Interviewer: What is the starting design, and how does it sit on its target, a PPC domain-containing protein from Sporocytophaga?

The target: MESKVLSHGHETTSLLVFQEGDELISTLEKYAFDHDITSGHFEGIGAFKNVVVAFFDWDKKEYIKIPFDEQLEILSFNGDITIEDEIPKIHAHVVCGRKDGSAVGGHLVEGYVRPTLELVLYKSDKHLRRKVDPKTGVHVIDIRSSGD

The starting minibinder: LDGLSPANRRFFLEEAAELRRIVAELRAAKAAGASDAVPDRISTKALQLMLRVMARLSGQPGYDELRRGLLRRWRRVRDQ

Here is the predicted structure of the unmutated complex.
Amino acid sequence: MESKVLSHGHETTSLLVFQEGDELISTLEKYAFDHDITSGHFEGIGAFKNVVVAFFDWDKKEYIKIPFDEQLEILSFNGDITIEDEIPKIHAHVVCGRKDGSAVGGHLVEGYVRPTLELVLYKSDKHLRRKVDPKTGVHVIDIRSSGD
Amino acid sequence: LDGLSPANRRFFLEEAAELRRIVAELRAAKAAGASDAVPDRISTKALQLMLRVMARLSGQPGYDELRRGLLRRWRRVRDQ
């Protein structure tokens, strides 16, 4: 286990309210680009009209995409914002409740908001960086290059 | 640009032309006084195209200079 301090008295908390028709991931990416975000974490509550999640298969070394084209309640939604080659990267996981009360979830690929989603973003002025893990091809946090 | 294969250079030029069309669409929407949601969604489309180009060309010779050029161009679009 490795660690680094990302904030020491300089953290901004922002509320982002998504509206019907917003795609959560691309809209949040644009926000991160527009505000030059280099480090952050977030959580949210709301609903989707449809979602695509993914599962990383370790044996195949690939993401398996799983679409859900139905009304969904967001039961858990959180992630982080990192910077890679001056490009903000969103990494989020979700758990959604279906109409029958069953749960589905995974790595969030895309989600269309309906009727709304409320996201709280905690950002710092530090850099939170990723690198490619050569064993898996997954982008993982690089502690050694982070925190400045 | 000089580090790209002919196929990747063609890909980049085709996507650059599409990006110019999206930027023209954005300017037209702003000039028409469209609601804030319309320009915002058009510029999100432009950003997604730029991110796809960078993902395709990542690791290729000359990518670092191409990436910096694309980010400079995006910042100009953002600041308009």
């Amino acid at each position: 286990m490795e660690s680094k301090v990302l904030s020491h008295g300089h953290e901004t908390t922002s509320l982002l309210v998504f509206q019907e028709g917003d795609e959560l991931i691309s809209t949040l990416e644009k926000y991160a680009f527009d505000h030059d975000i280099t480090s952050g974490h977030f959580e949210g509550i709301g609903a989707f009209k449809n979602v695509v999640v993914a599962f990383f298969d370790w044996d195949k070394k690939e993401y398996i995409k799983i679409p859900f084209d139905e009304q969904l309640e967001i039961l858990s939604f959180n992630g982080d914002i990192t910077i890679e080659d001056e490009i903000p990267k969103i990494h989020a996981h979700v758990v959604c409740g279906r109409k029958d009360g069953s749960a589905v979830g995974g790595h969030l690929v895309e989600g269309y908001v309906r009727p709304t989603l409320e996201l709280v973003l905690y950002k710092s002025d530090k850099h939170l960086r990723r690198k490619v893990d050569p064993k898996t091809g997954v982008h993982v946090i690089d502690i050694r290059s982070s925190g400045d | 640009l000089d580090g790209l294969s002919p196929a990747n250079r063609r890909f980049f030029l085709e996507e650059a032309a599409e990006l110019r069309r999206i930027v023209a669409e954005l300017r037209a929407a702003k000039a028409a006084g469209a609601s804030d949601a319309v320009p915002d969604r058009i510029s999100t489309k432009a950003l997604q195209l730029m991110l796809r180009v960078m993902a395709r060309l990542s690791g290729q010779p000359g990518y670092d200079e191409l990436r910096r050029g694309l980010l400079r161009r995006w910042r100009r679009v953002r600041d308009q």

Designer: It has three helices and no reliable placement on the target. All structures and binding effects here are a model's plausible guesses, not measurements.

Interviewer: Swap positions always refer to the binder. What about R to H at positions 41 and 78?

Designer: Neither arginine has a definite partner. The candidate is computed to be unfavorable. It remains unplaced, so contacts cannot explain why.

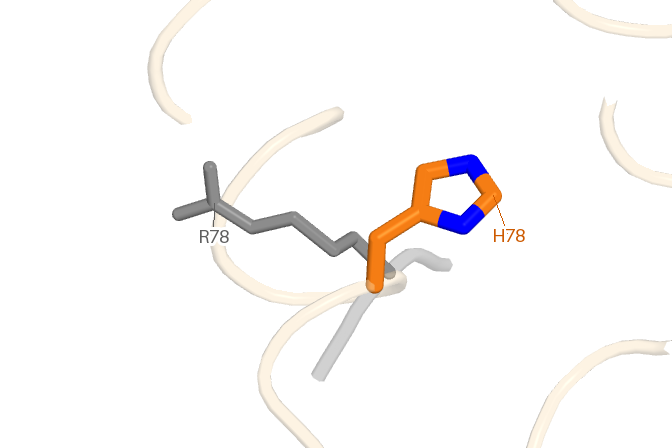
R to H at position 78, old side chain gray and new orange, with no target residue (otherwise blue) close enough to draw. In every panel, a dashed line is a polar contact in that particular model; a bond that most other predictions lack is treated as absent in the text.

Interviewer: R to L at position 41, L to S at 47, L to W at 51 and M to F at 54?

Designer: Again there are no established contacts to lose. This is inferior by the score, and still unplaced.

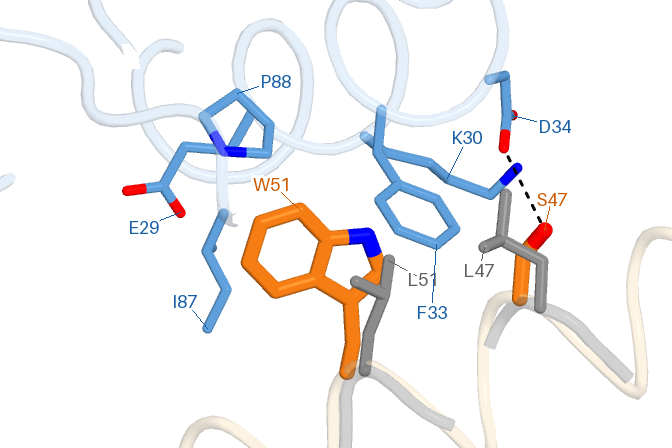
L to W at 51 and L to S at 47, near target E29, K30 and F33.

Interviewer: L to K at position 51, S to A at 58 and R to M at 67?

Designer: None has a settled partner beforehand. The candidate is far more likely to bind, by the model, and becomes the incumbent. K51 forms a salt bridge with target E29, loop residue A58 meets target D85, and M67 lies against target E86 and I87. Charge pairing and packing may both contribute.

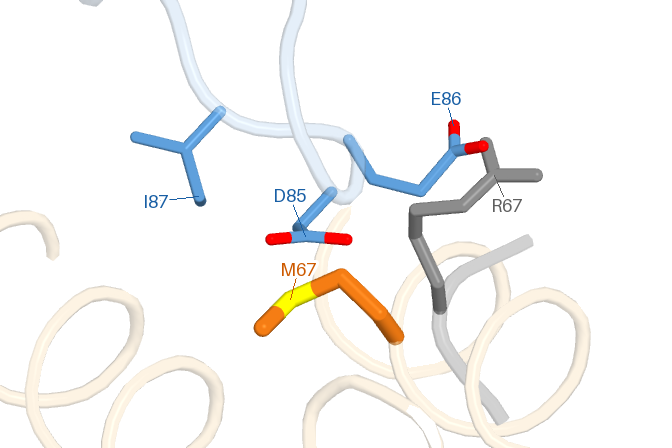
R to M at 67, with target D85, E86 and I87.

Interviewer: S to N at position 43, A to P at 46, Y to L at 63 and M to Y at 67?

Designer: The originals touch target K30, F33, D85 and E86/I87, respectively. The set is computed to be very unfavorable. Placement becomes uncertain, perhaps because proline disrupts helix 2.

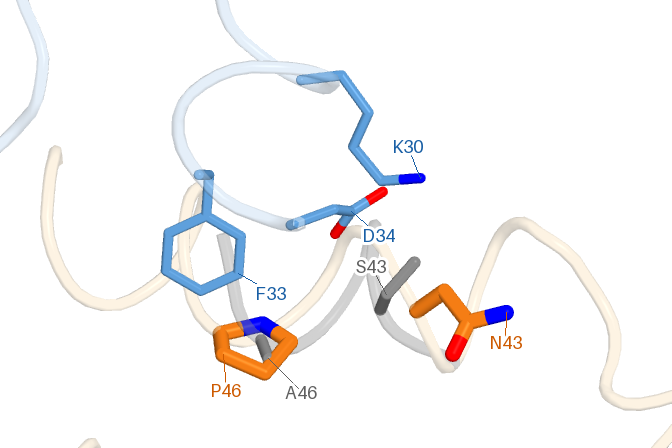
S to N at 43 and A to P at 46, overlaid near target K30, F33 and D34.

Interviewer: K to R at position 51 and R to F at 68?

Designer: K51 pairs with target E29, R68 with target E86. This is far inferior by the score. R51 keeps its bridge while F68 finds no stable partner, suggesting the lost charge pair matters.

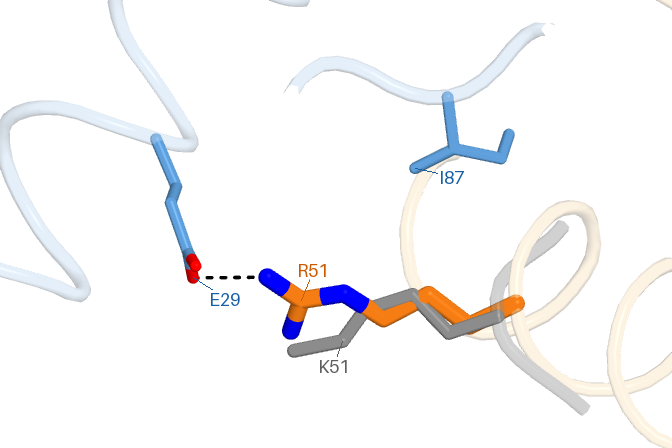
K to R at 51, with target E29 and I87.

Interviewer: L to P at position 47 and R to E at 75?

Designer: L47 rests on target K30 and F33, and R75 bridges to target D36. Binding is much less likely, by the model. No dependable pose remains; proline may distort the helix, and glutamate may repel D36.

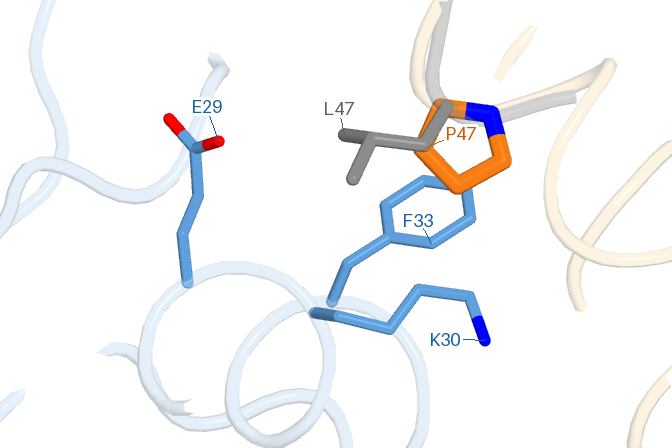
L to P at 47, overlaid near target E29, K30 and F33.

Interviewer: M to Y at position 54 and R to K at 75?

Designer: M54 touches target D85 and I87, while R75 holds target D36. The pair is computed to be unfavorable. Those partners remain and Y54 adds target K89, so the contacts offer little explanation.

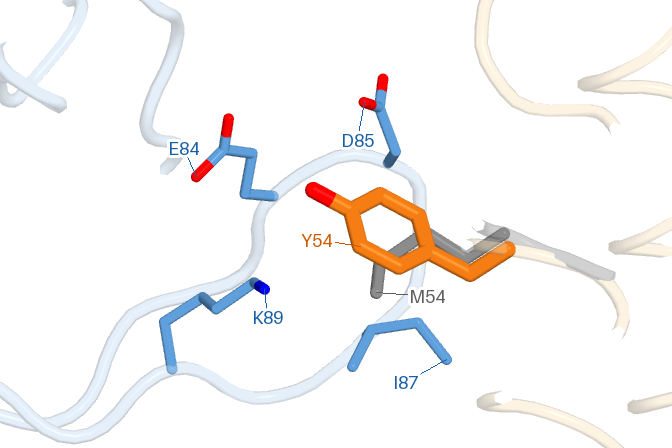
M to Y at 54, with target D85, I87 and K89.

Interviewer: L to H at position 47 and M to A at 54?

Designer: These helix 2 residues cover target K30/F33 and D85/I87. The candidate is inferior by the score. The binder shifts, with H47 hydrogen-bonding to target E86 and A54 grazing target F33. Polar histidine may suit leucine's site poorly.

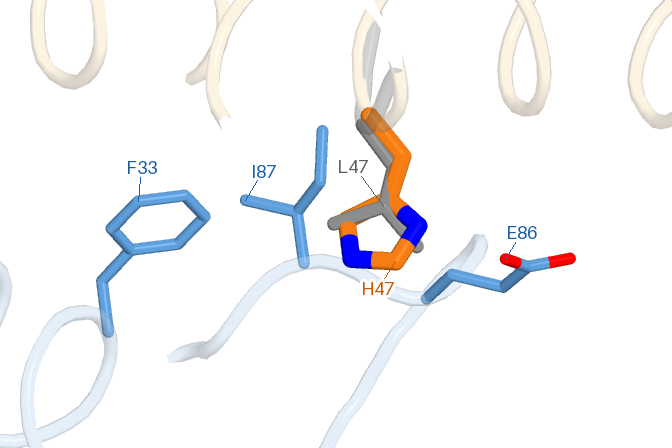
L to H at 47, with target F33, E86 and I87.

Interviewer: M to Q at position 54, M to R at 67, R to K at 75 and V to T at 77?

Designer: The methionines line target D85 through I87, R75 meets target D36, and V77 has no regular partner. This is computed to be strongly unfavorable. Q54 and R67 make polar bonds to target D85 and E86, but binder S43 and A58 lose contacts, possibly outweighing that.

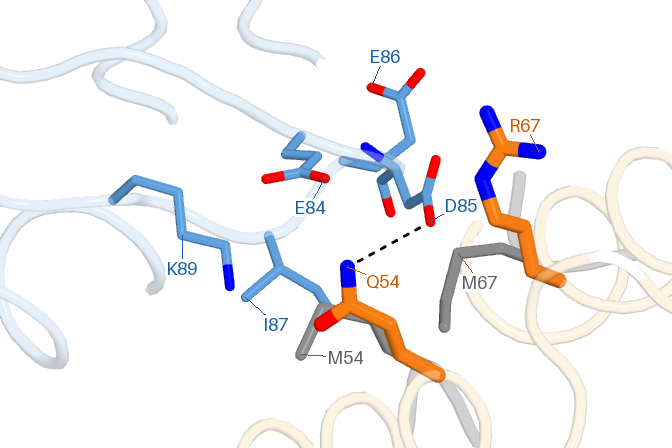
M to Q at 54 and M to R at 67, with target D85, E86 and I87.

Interviewer: L to M at position 47, W to M at 74 and R to K at 78?

Designer: L47 and W74 both touch target F33, and R78 holds target D36 and the D34 backbone. The candidate is far less likely to bind, by the model. It has no clear placement, perhaps from poorer packing around F33.

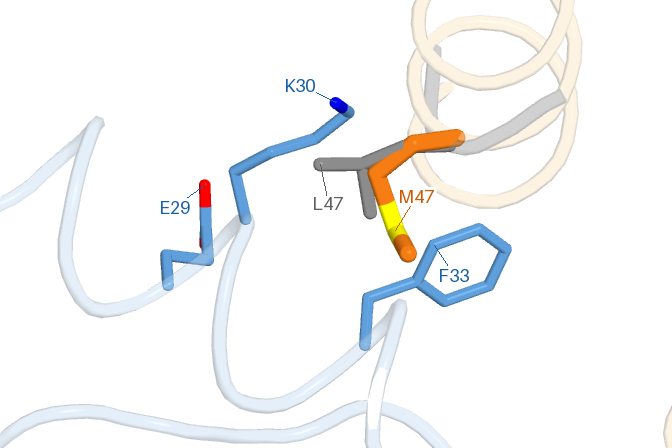
L to M at 47, overlaid near target E29, K30 and F33.

Interviewer: A to M at position 46 and L to M at 47?

Designer: Both originals sit against target F33. By the score, this is far inferior. The methionines keep that contact, but S43 loses its hydrogen bond to target K30, possibly through crowding.

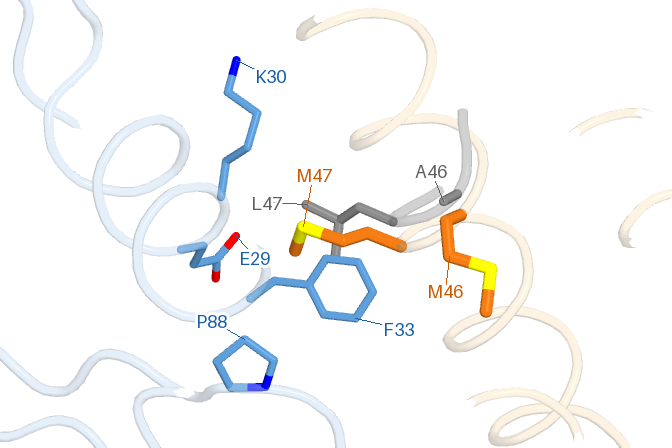
A to M at 46 and L to M at 47, with target K30 and F33.

Interviewer: D to N at position 40 and L to A at 47?

Designer: D40 bridges to target K30, and L47 covers target K30 and F33. The pair is computed to be highly unfavorable. Placement turns unreliable, plausibly because charge and nonpolar bulk disappear together.

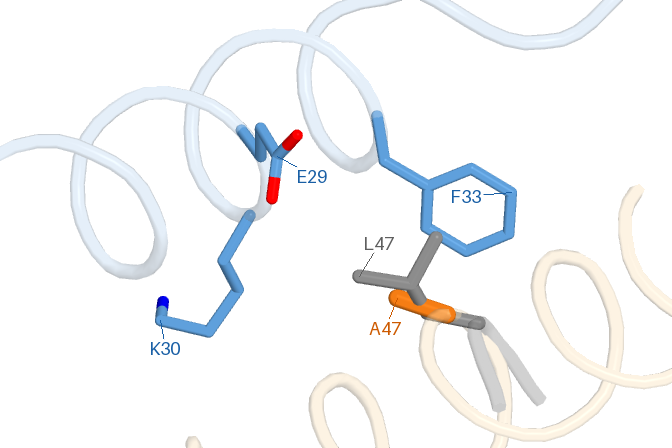
L to A at 47, with target E29, K30 and F33.

Interviewer: L to F at position 47 and D to R at 64?

Designer: L47 has those same partners, and D64 sits near the like-charged target E86. The candidate is superior by the score and becomes the incumbent. F47 spans target E29, K30 and F33, while R64 bridges to E86. Broader packing, relieved repulsion or both could explain it.

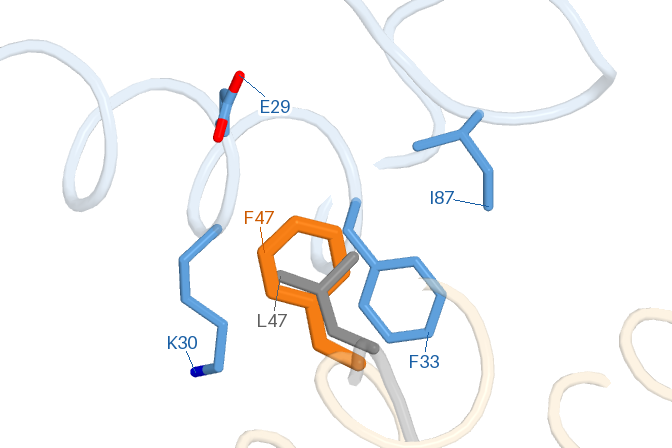
L to F at 47, with target E29, K30 and F33.

Interviewer: A to Y at position 58, L to V at 71 and R to H at 78?

Designer: A58 meets target D85, L71 brushes target F33 and E86, and R78 holds target D34 and D36. By the model, binding is much less likely. V71 touches E86, but Y58 and H78 make only glancing contacts. Losing arginine's bonds probably contributes.

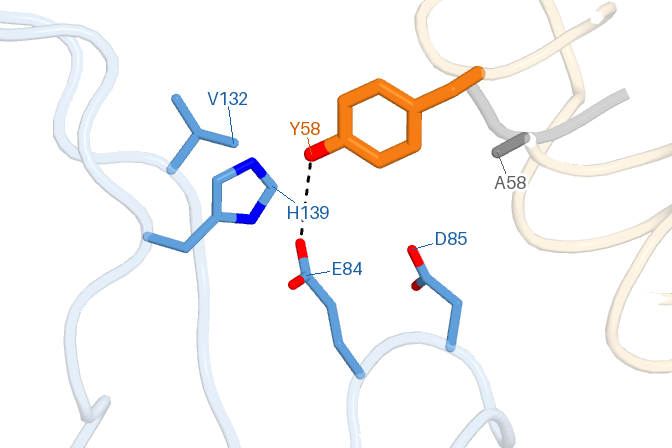
A to Y at 58, with target E84, D85, V132 and H139.

Interviewer: R to A at position 10, F to Y at 47, R to F at 73 and R to K at 75?

Designer: Only F47 and R75 engage the target, at E29/K30/F33 and D36. The candidate is about level by the score, so the incumbent stays. Y47 adds a hydrogen bond to E29 and K75 keeps the bridge, suggesting both are tolerated.

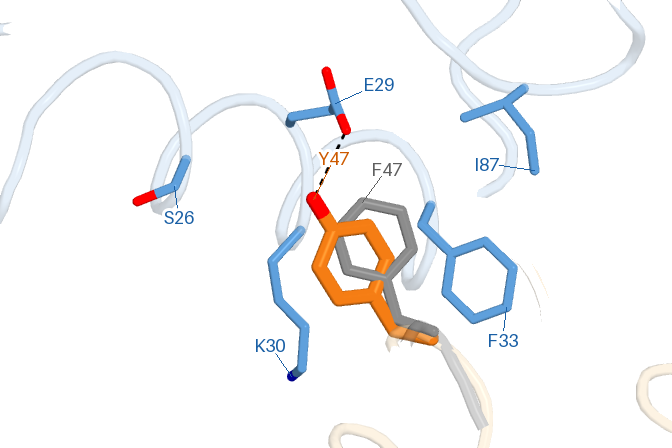
F to Y at 47, with target E29, K30 and F33.

Interviewer: K to H at position 51, Y to N at 63 and R to M at 78?

Designer: K51 now only skims target E29, Y63 hydrogen-bonds to target D85's backbone, and R78 holds target D34 and D36. This is computed to be very unfavorable. The pose becomes doubtful, perhaps because helix 3 loses its anchors.

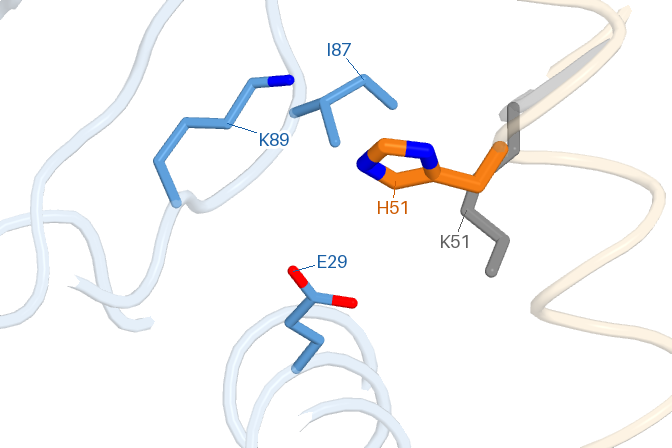
K to H at 51, with target E29, I87 and K89.

Interviewer: K to Q at binder position 30, Q to E at 48, M to A at 54 and R to K at 75?

Designer: The first two lack steady partners; M54 touches target D85 and I87, and R75 target D36. The candidate is more likely to bind, by the model, and becomes the incumbent. A54 retains I87, K75 retains D36, and F47 gains target P88. Alanine may allow closer seating, though no swap is isolated.

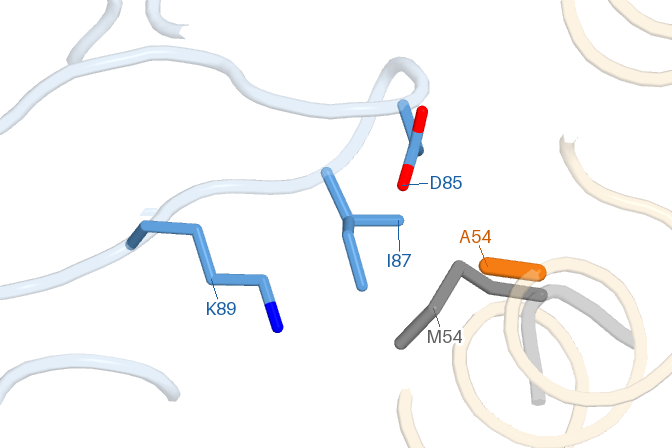
M to A at 54, with target D85, I87 and K89.

Interviewer: A to M at position 54, R to P at 64 and M to T at 67?

Designer: A54 meets target I87, and M67 leans on target E86, which R64 now only grazes. This is far inferior by the score. M54 adds target E84 and K89, and T67 keeps E86, but A58's packing and Y63's hydrogen bond at target D85 vanish. Added bulk or proline may displace that region.

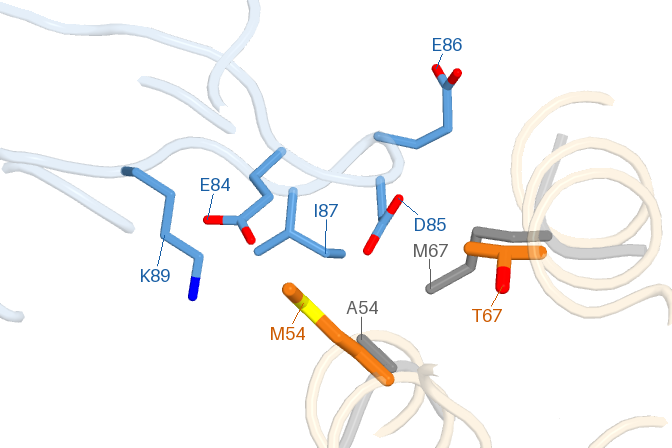
A to M at 54 and M to T at 67, with target E84 through I87.

Interviewer: Which design stands best overall?

Designer: The incumbent carrying F47, A54 and K75, which has a confidently predicted interface and is far superior to the start by the score.

Its sequence: LDGLSPANRRFFLEEAAELRRIVAELRAAQAAGASDAVPDRISTKAFELMKRVAARLAGQPGYRELMRGLLRRWKRVRDQ

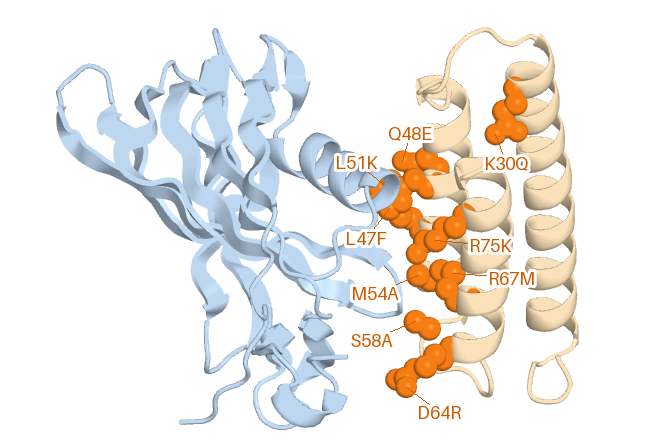
The final complex, target pale blue and binder pale orange, with side chains differing from the start as orange spheres.

Interviewer: What does this target want from a binder?

Designer: The predictions favor nonpolar packing around target F33, supplied by binder A46, M50, W74 and phenylalanine or tyrosine at 47. Nearby, binder D40 and S43 give target K30 polar partners. Along target D85 through I87, they favor small binder residues at 54 and 58, Y63's hydrogen bond and M67's packing. Target acids suit positive partners: binder R68 for E86, and K75 and R78 for D36.

Because the swaps come in groups, individual preferences are inferences. Still, the predictions argue against prolines in the interface helices, small or flexible residues at 47, extra bulk at 46 or 58, and removing the positive charges that pair with target E86 and D36.